Computed interface changes in a nanobody against glycine cleavage system protein H

The nanobody studied here covered a mixed surface on glycine cleavage system protein H from Limosilactobacillus, which carries a lipoyl group between the enzymes that break down glycine. In the modelled starting complex, the surface combined hydrophobic target residues (F35, F51, V52, M59, V60, I61 and F81) with two acidic ones, D37 and E55. Around them lay target residues S34, P50, S53, A57, R58 and S62. The complexes and the binding effects described below were all computed, and experiments would be needed to confirm them.

Target sequence: MRILAHPWWLKSCGQDTYELGLTTKACELLGQLSFVDLPNPGAELKVGMPFVSLEGARMVISLDSPVNGQVMSVNPALSGFVSPTINNHGYLLKVESKSCELH

Starting nanobody, the first parent sequence: EVQLVESGGGLVQAGGSLRLSCAASGSTFGINRMGWYRQAPGKQRVVVASIRDNGRTYYSNSVKGRFTISRDNAKNTVYLQMNSLKPEDTAVYYCWLIKRPFRLYWGQGTQVTVSS

Predicted structure:
């Protein structure tokens, strides 16, 4: 977990909505992803609570939410088996948060 | 709290077979996914296989067709049947599981050595 201390990037979409994705460093440490388990739309998010798990060539990891808020949607390209193109650093999910703060 | 106990490792000739087992004990309600990683001497840890609670499986390309992952939900146990073993399969094999919602647990590893 400490190796991935800052695994997230955020991109504002307006109206307190953000895309969340993995940084280049996080992708390199995980290796090619084989499976991504994302929360359901509507799920409540709290900073410091696990909310995703990732299986990669080099590791399986559980990541804590970087925000307080709610899941709005997940990237449909990531359901089930993960495309090799995840290395393009596409977003994993969209969230709503009024007090967004990355840790 | 979940504890994972691996067994079934050992020394085997190339072309042979082994079956690894990993039993989960403790607070085992809600196990979502289970799987195996391996680490060869001096190399990075790499994925071998995983299996979900709905039975879906994933295999790395290096083991497809030779290894089979399965689980016995009544025993909270994951198995890795390893056939047609090669010297490059020599590694410490680690089991892992995700308990709902996203709690990750690791075993301590079991050594598999494939002699030529």

Residues are numbered sequentially along each chain as shown, not by an antibody numbering scheme. Each candidate was compared with the current parent sequence, which was replaced only when a candidate was predicted to bind better.

The first candidate carried F102L in CDR3. In the parent sequence, the F102 side chain packed on target residues D37, P50, F51, V52 and S53, while its backbone hydrogen-bonded to S62. The change was predicted to be harmful, and the parent sequence was kept. The new side chain could not be placed dependably, so its contacts are unknown. L lacks an aromatic ring, which may have made it a poorer partner for this largely hydrophobic patch.

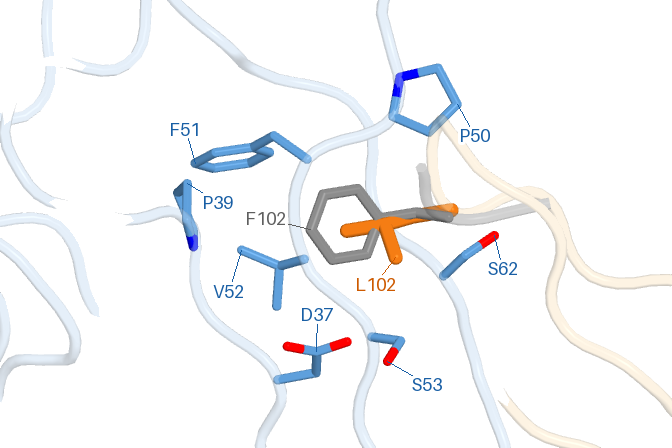
Close-up of F102L, with the old side chain in gray, the new one in orange and target residues D37, P39, P50, F51, V52, S53 and S62 in blue. Only one of the repeated predictions is pictured each time, with dashes for its possible hydrogen bonds; some don't hold up in repeat predictions, and the text doesn't count them.

The next candidate paired S50L in CDR2 with L104Y in CDR3. S50 had hydrogen-bonded to target E55, and L104 had packed on target V60 and I61. Together the changes were expected to reduce affinity strongly, so the parent sequence stayed in place. Neither new residue had a reliable modelled position. One likely contributor is that L50 has no polar side-chain group with which to hydrogen-bond to E55, but the two effects cannot be separated.

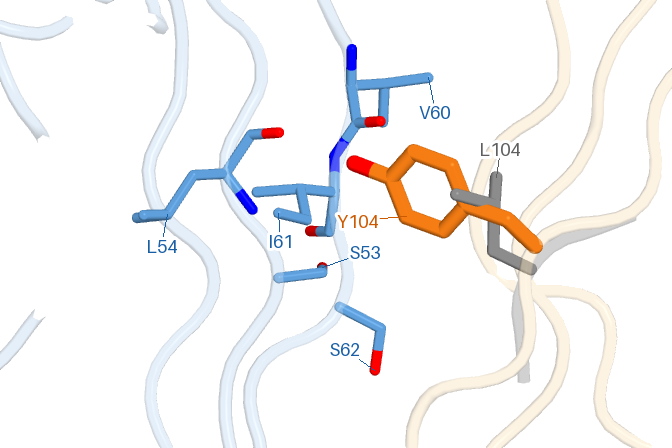
Close-up of L104Y, with the variant laid onto the earlier design's pose and target residues S53, L54, V60, I61 and S62 drawn.

W96I was then tested alone in CDR3. W96 had packed on target E55 and V60. The modelled interaction became much weaker, and the change was not carried forward. The contacts of I96 could not be resolved. Because I is smaller and not aromatic, it probably offered less surface to these two target residues.

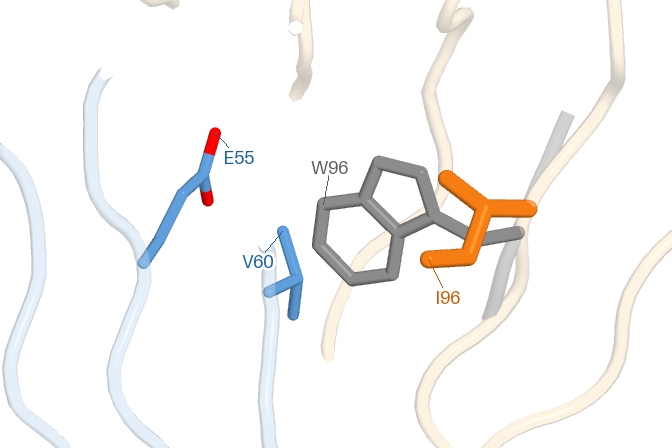
Close-up of W96I, with target residues E55 and V60 drawn.

The fourth candidate joined N32K in CDR1 to R103M in CDR3. N32 had only grazed target D37, and R103 had made no lasting contact with the target. The pair was predicted to be helpful and became the new parent sequence. K32 formed a salt bridge with D37 and M103 lightly touched P50, while the framework residue Q44 lost its hydrogen bond to target R58. The attraction between the positive K and the negative D37 plausibly contributed, although R103M was not tested separately.

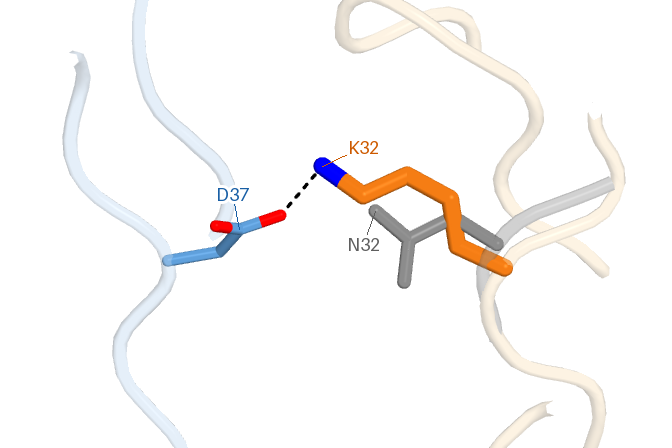
Close-up of N32K, with target residue D37 drawn.

S50T and L104D were introduced together next. The parent residues still contacted E55 (S50) and V60 and I61 (L104) on the target. This candidate was predicted to be strongly harmful, and the parent sequence did not change. No trustworthy contacts were available for T50 or D104. Placing a negative charge beside hydrophobic V60 and I61 is a likely problem, but the share due to S50T remains unknown.

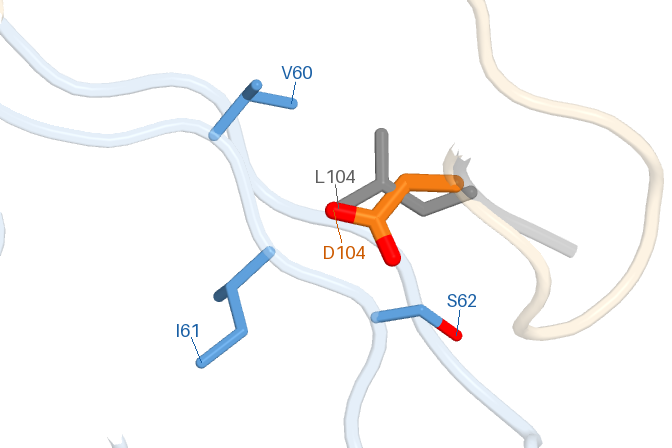
Close-up of L104D, with the variant laid onto the earlier design's pose and target residues V60, I61 and S62 drawn.

Another candidate combined Y58G in CDR2 with I98N in CDR3. Y58 had packed on target S34, and I98 had lightly touched S53 and V60. Affinity was expected to fall, and both changes were dropped. G58 made no lasting contact, while N98 made only slight contact with D37 and S53. With no side chain, G could not replace the packing of Y58, which may explain part of the loss.

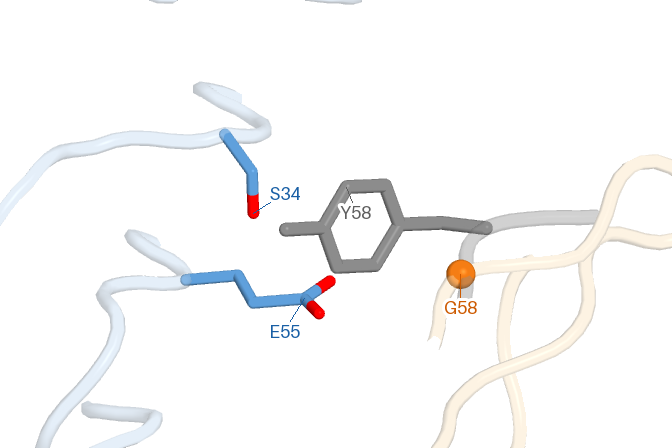
Close-up of Y58G, with target residues S34 and E55 drawn.

K32L and F102S came next. K32 had formed the salt bridge with target D37, and F102 had packed on D37, P39, P50, F51 and V52, with its backbone hydrogen-bonded to S62. The modelled interaction weakened greatly, so the parent sequence was retained. L32 packed on F35 and D37. S102 kept the backbone hydrogen bond and some packing on P50, F51 and V52. The small, polar S probably filled the hydrophobic patch less well than F, though the loss of K32 may also have mattered.

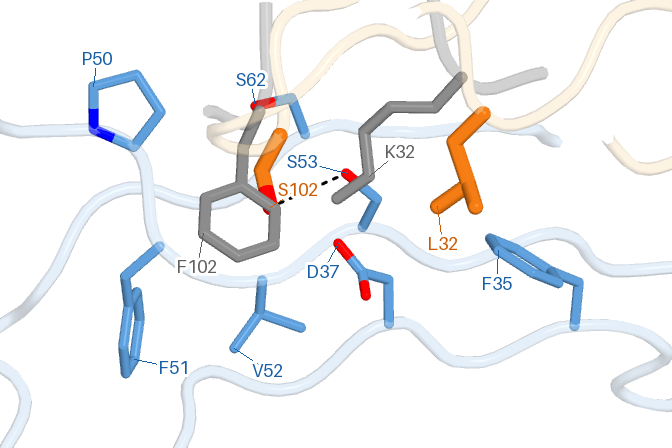
Close-up of F102S and K32L, with target residues F35, D37, P50, F51, V52, S53 and S62 drawn.

The eighth candidate held Y58T and L104F. Y58 had rested on target S34, and L104 on V60 and I61. The pair was predicted to be harmful and was set aside. T58 made only slight contact with E55 and F81, and F104 packed on M1 and V60. Elsewhere, Q44 regained its hydrogen bond to R58, V47 packed on M59, and I98 packed on V60. In exchange, the Y37 side chain lost its hydrogen bonds to the backbones of G56 and M59, and W96 no longer packed on E55. The bulkier F104 may have fitted less well than L, but the cause was not isolated.

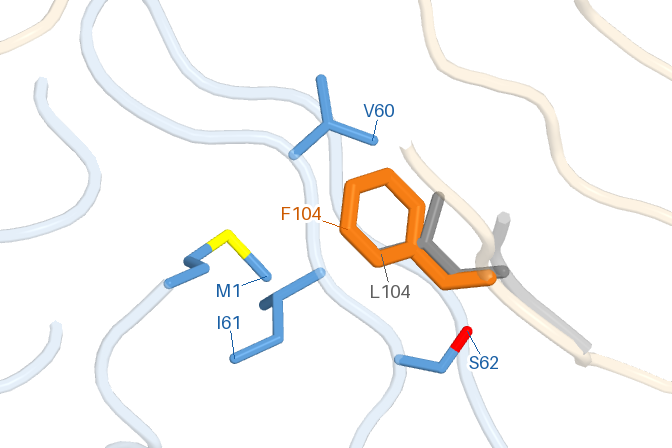
Close-up of L104F, with target residues M1, V60, I61 and S62 drawn.

R33M in CDR1 was combined with F102M. R33 had packed on target F35 and formed a salt bridge with E55, while F102 had kept its broad packing and its backbone hydrogen bond to S62. A large reduction in affinity was expected, and the parent sequence remained. The model did not settle the contacts of either M. Uncharged M33 cannot form a salt bridge with E55, a probable but unisolated part of the loss.

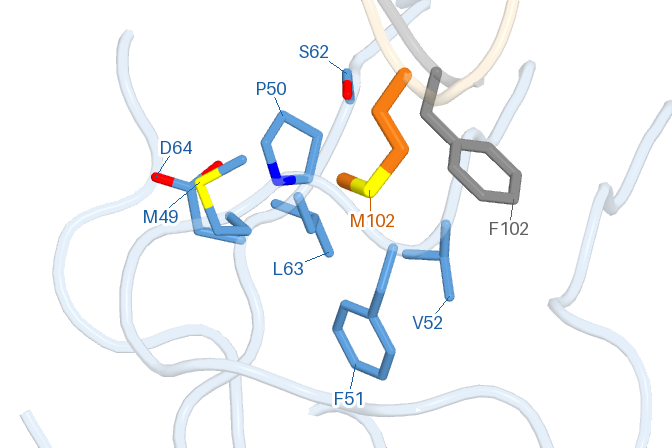
Close-up of F102M, with the variant laid onto the earlier design's pose and target residues M49, P50, F51, V52, S62, L63 and D64 drawn.

R33Y and F102E altered the same two positions, whose parent contacts were as just described. This candidate was also predicted to be far weaker, and neither change was kept. The new contacts were again uncertain. E102 would bring a negative charge to a patch that is hydrophobic and includes acidic D37, an unfavorable setting in general terms, but R33Y could have contributed as well.

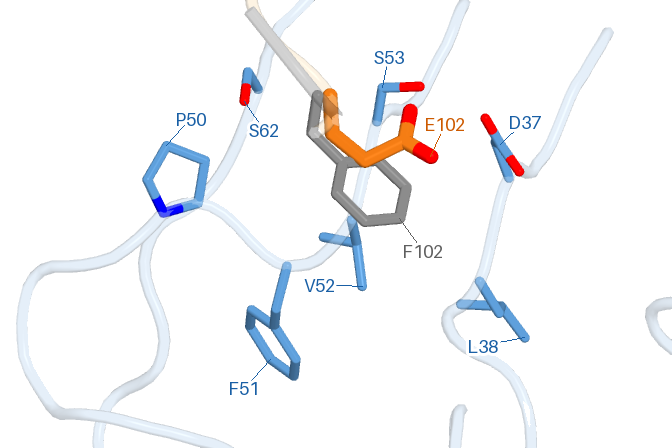
Close-up of F102E, with the variant laid onto the earlier design's pose and target residues D37, L38, P50, F51, V52, S53 and S62 drawn.

The following candidate carried K32Y and I98L. K32 had formed a salt bridge with target D37, and I98 had lightly touched S53 and V60. The modelled interaction became weaker, leaving the parent sequence as it was. Y32 both hydrogen-bonded to D37 and packed on it, and L98 packed on S53. These contacts do not readily explain the decline.

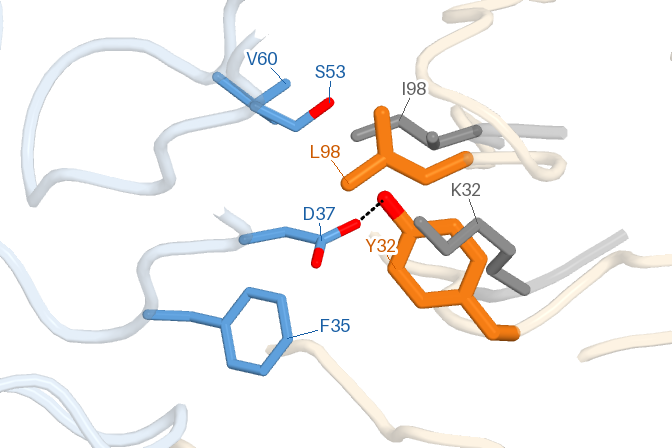
Close-up of K32Y and I98L, with target residues F35, D37, S53 and V60 drawn.

S50I and Y58S were examined together in CDR2. S50 had hydrogen-bonded to target E55, and Y58 had packed on S34. The combination was expected to reduce affinity and was not adopted. I50 packed on E55, and S58 made no lasting contact. Q44 regained its hydrogen bond to R58, V47 packed on M59, and R52 formed a salt bridge with E55. Against this, Y37 lost its hydrogen bond to the G56 backbone, W96 its packing on E55, and W106 its packing on V60. Hydrophobic I50 was probably a poor match for charged E55, though Y58S may share responsibility.

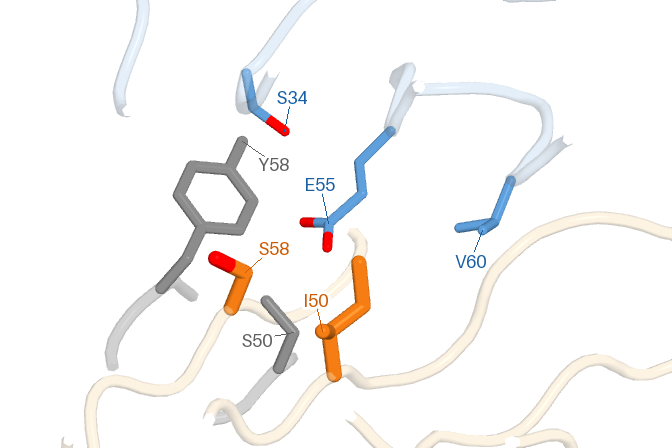
Close-up of S50I and Y58S, with target residues S34, E55 and V60 drawn.

M103E was tested alone in CDR3. M103 had made only slight contact with target P50. The change was predicted to be helpful, and E103 entered the parent sequence. E103 made no lasting contact with the target, so the modelled contacts do not explain the gain.

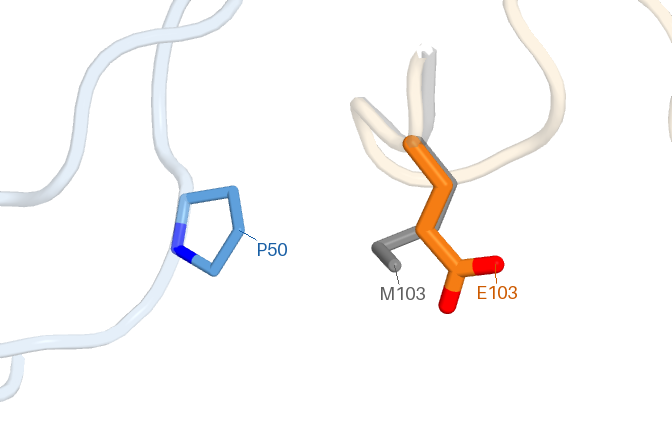
Close-up of M103E, with target residue P50 drawn.

R33H was then paired with I98T. In the updated parent sequence, R33 packed on target F35, formed salt bridges with D37 and E55, and hydrogen-bonded to S53. I98 lightly touched S53. The candidate was predicted to be strongly harmful, and the parent sequence held. Neither new side chain was placed reliably. H is shorter than R and only weakly basic, so it may not have replaced the charged contacts, but I98T was not assessed separately.

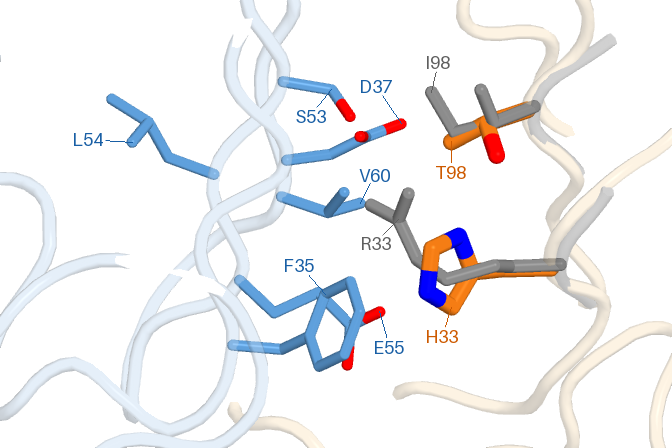
Close-up of R33H and I98T, with the variant laid onto the earlier design's pose and target residues F35, D37, S53, L54, E55 and V60 drawn.

The next pair was R52H in CDR2 and I98F in CDR3. R52 had packed on target F35 and F81, and I98 had only brushed S53. Affinity was expected to improve, and both changes were carried forward. H52 kept the contacts with F35 and F81, while F98 packed on S53, L54, E55 and V60. K32 also packed on D37, and F102 reached L38 and P39, but R33 lost its salt bridge with D37 and its hydrogen bond to S53. The larger aromatic F98 probably helped by covering more of the target, although R52H came with it.

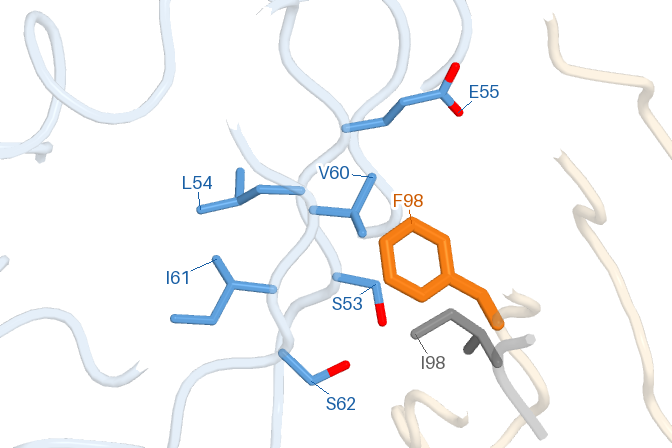
Close-up of I98F, with target residues S53, L54, E55, V60, I61 and S62 drawn.

K32Q and Y58H followed. K32 had packed on target D37 and formed a salt bridge with it, and Y58 had packed on S34. The modelled interaction became stronger, and this candidate became the parent sequence. Q32 hydrogen-bonded to D37 and packed on F35, H58 still packed on S34, and F98 gained contact with F35. Q can combine polar contact with D37 and packing on F35, a plausible benefit, but neither change was isolated.

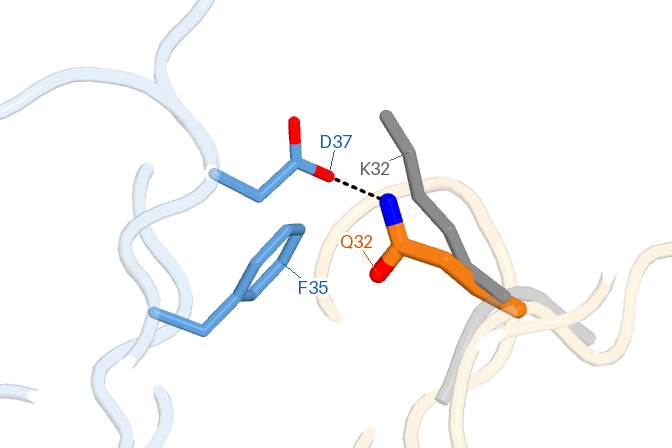
Close-up of K32Q, with target residues F35 and D37 drawn.

R33L and F102Y were introduced into this sequence. R33 had packed on target F35 and formed a salt bridge with E55. F102 had packed on D37, L38, P39, P50, F51 and V52, with its backbone hydrogen-bonded to S62. The pair was predicted to be far weaker, and the parent sequence was kept. The new contacts could not be determined. L33 cannot supply the positive charge that faced E55, which may account for some of the loss.

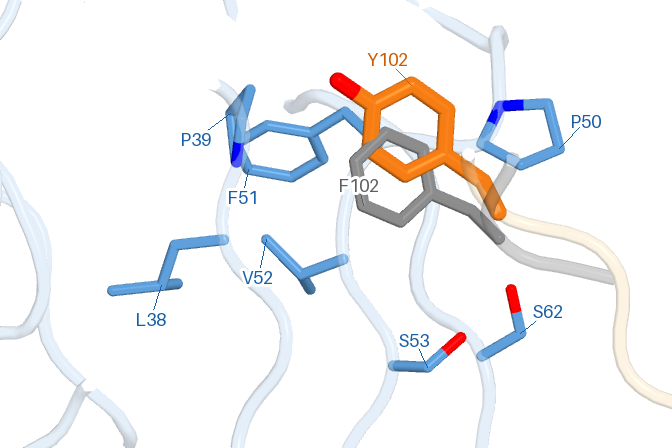
Close-up of F102Y, with target residues L38, P39, P50, F51, V52, S53 and S62 drawn.

Another candidate joined S50G to F102Y. S50 had hydrogen-bonded to target E55, and F102 had the contacts just listed. The combination was expected to reduce affinity greatly, and it was not retained. G50 made no lasting contact. Y102 packed on P50, F51 and V52, and its side chain hydrogen-bonded to the F51 backbone, but its packing on D37, L38 and P39 and its backbone hydrogen bond to S62 were gone. R33 gained a hydrogen bond to S53, whereas Q32 lost F35, and F98 lost F35 and L54. The added hydroxyl of Y may have suited this patch poorly, but S50G could also have contributed.

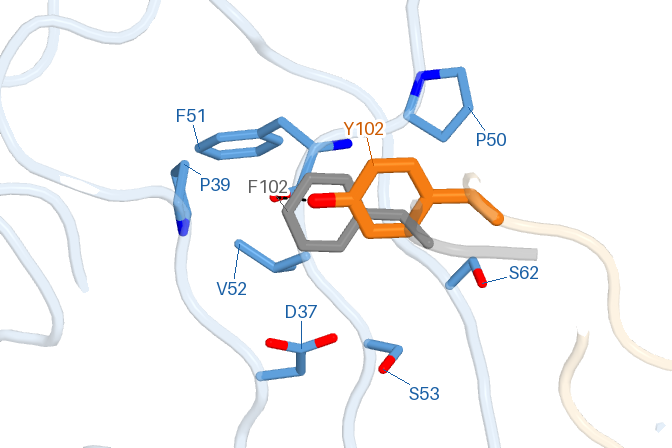
Close-up of F102Y, with target residues D37, P39, P50, F51, V52, S53 and S62 drawn.

R33N and F98E were also tried together. R33 had packed on target F35 and formed a salt bridge with E55, while F98 had packed on F35, S53, L54, E55 and V60. The candidate was predicted to be strongly harmful, so the parent sequence stood. No dependable contacts were obtained for N33 or E98. E98 would place a negative charge near acidic E55, a likely source of repulsion, but the effect of R33N was not separated.

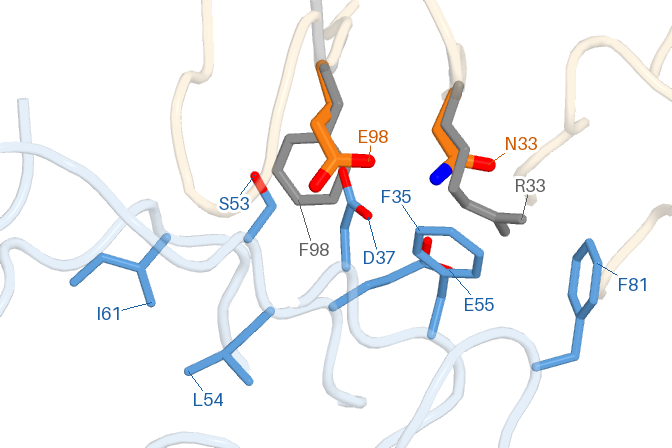
Close-up of F98E and R33N, with the variant laid onto the earlier design's pose and target residues F35, D37, S53, L54, E55, I61 and F81 drawn.

The best design overall was therefore the parent sequence established by K32Q and Y58H. Relative to the starting nanobody it carried N32Q, R52H, Y58H, I98F and R103E, and its predicted binding was far stronger.

Final nanobody: EVQLVESGGGLVQAGGSLRLSCAASGSTFGIQRMGWYRQAPGKQRVVVASIHDNGRTHYSNSVKGRFTISRDNAKNTVYLQMNSLKPEDTAVYYCWLFKRPFELYWGQGTQVTVSS

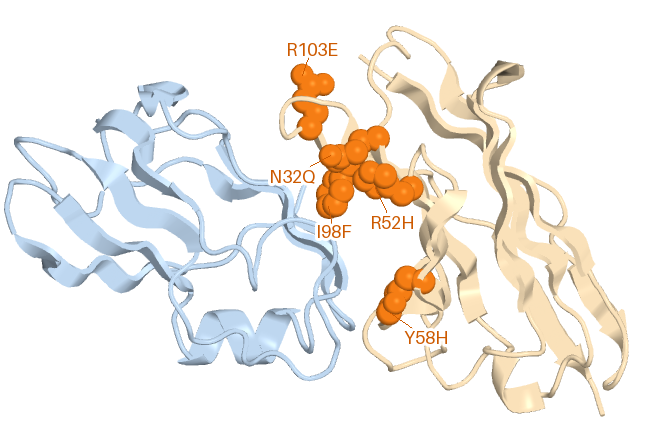
The whole final complex, with the target in pale blue, the binder in pale orange and the side chains that differ from the start shown as orange spheres.

For this target surface, the predictions favor a hydrophobic, largely aromatic CDR3 flanked by polar and charged contacts. The clearest positions are W96 and F102, where single changes to I and L, respectively, were predicted to be harmful. At 102, the other replacements (S, M, E and Y) were also unfavorable, but always alongside a second change. An unmodified F therefore appears best suited to the patch around target P50, F51 and V52. L104 is best left as a medium-sized hydrophobic residue beside V60 and I61, since Y, D and F all accompanied losses. At 98, a large aromatic F is favored over the smaller or polar residues tried, with the reservation that every change there was paired.

Near the acidic target residues, R33 should keep its positive charge opposite E55, and S50 its small hydrogen-bonding side chain. No replacement at either position was predicted to help, although none was tested alone. Position 32 should offer a polar group to D37: K and then Q appeared in improved candidates, whereas L and Y did not. At 58, H is favored over G, T and S, and it retains the packing on S34, while H at 52 retains the packing on F35 and F81. E at 103 was helpful when tested alone, for reasons the contacts do not show. The main things to avoid are negative charge within the hydrophobic CDR3 contacts or beside E55, and the loss of large side chains that cover the hydrophobic surface.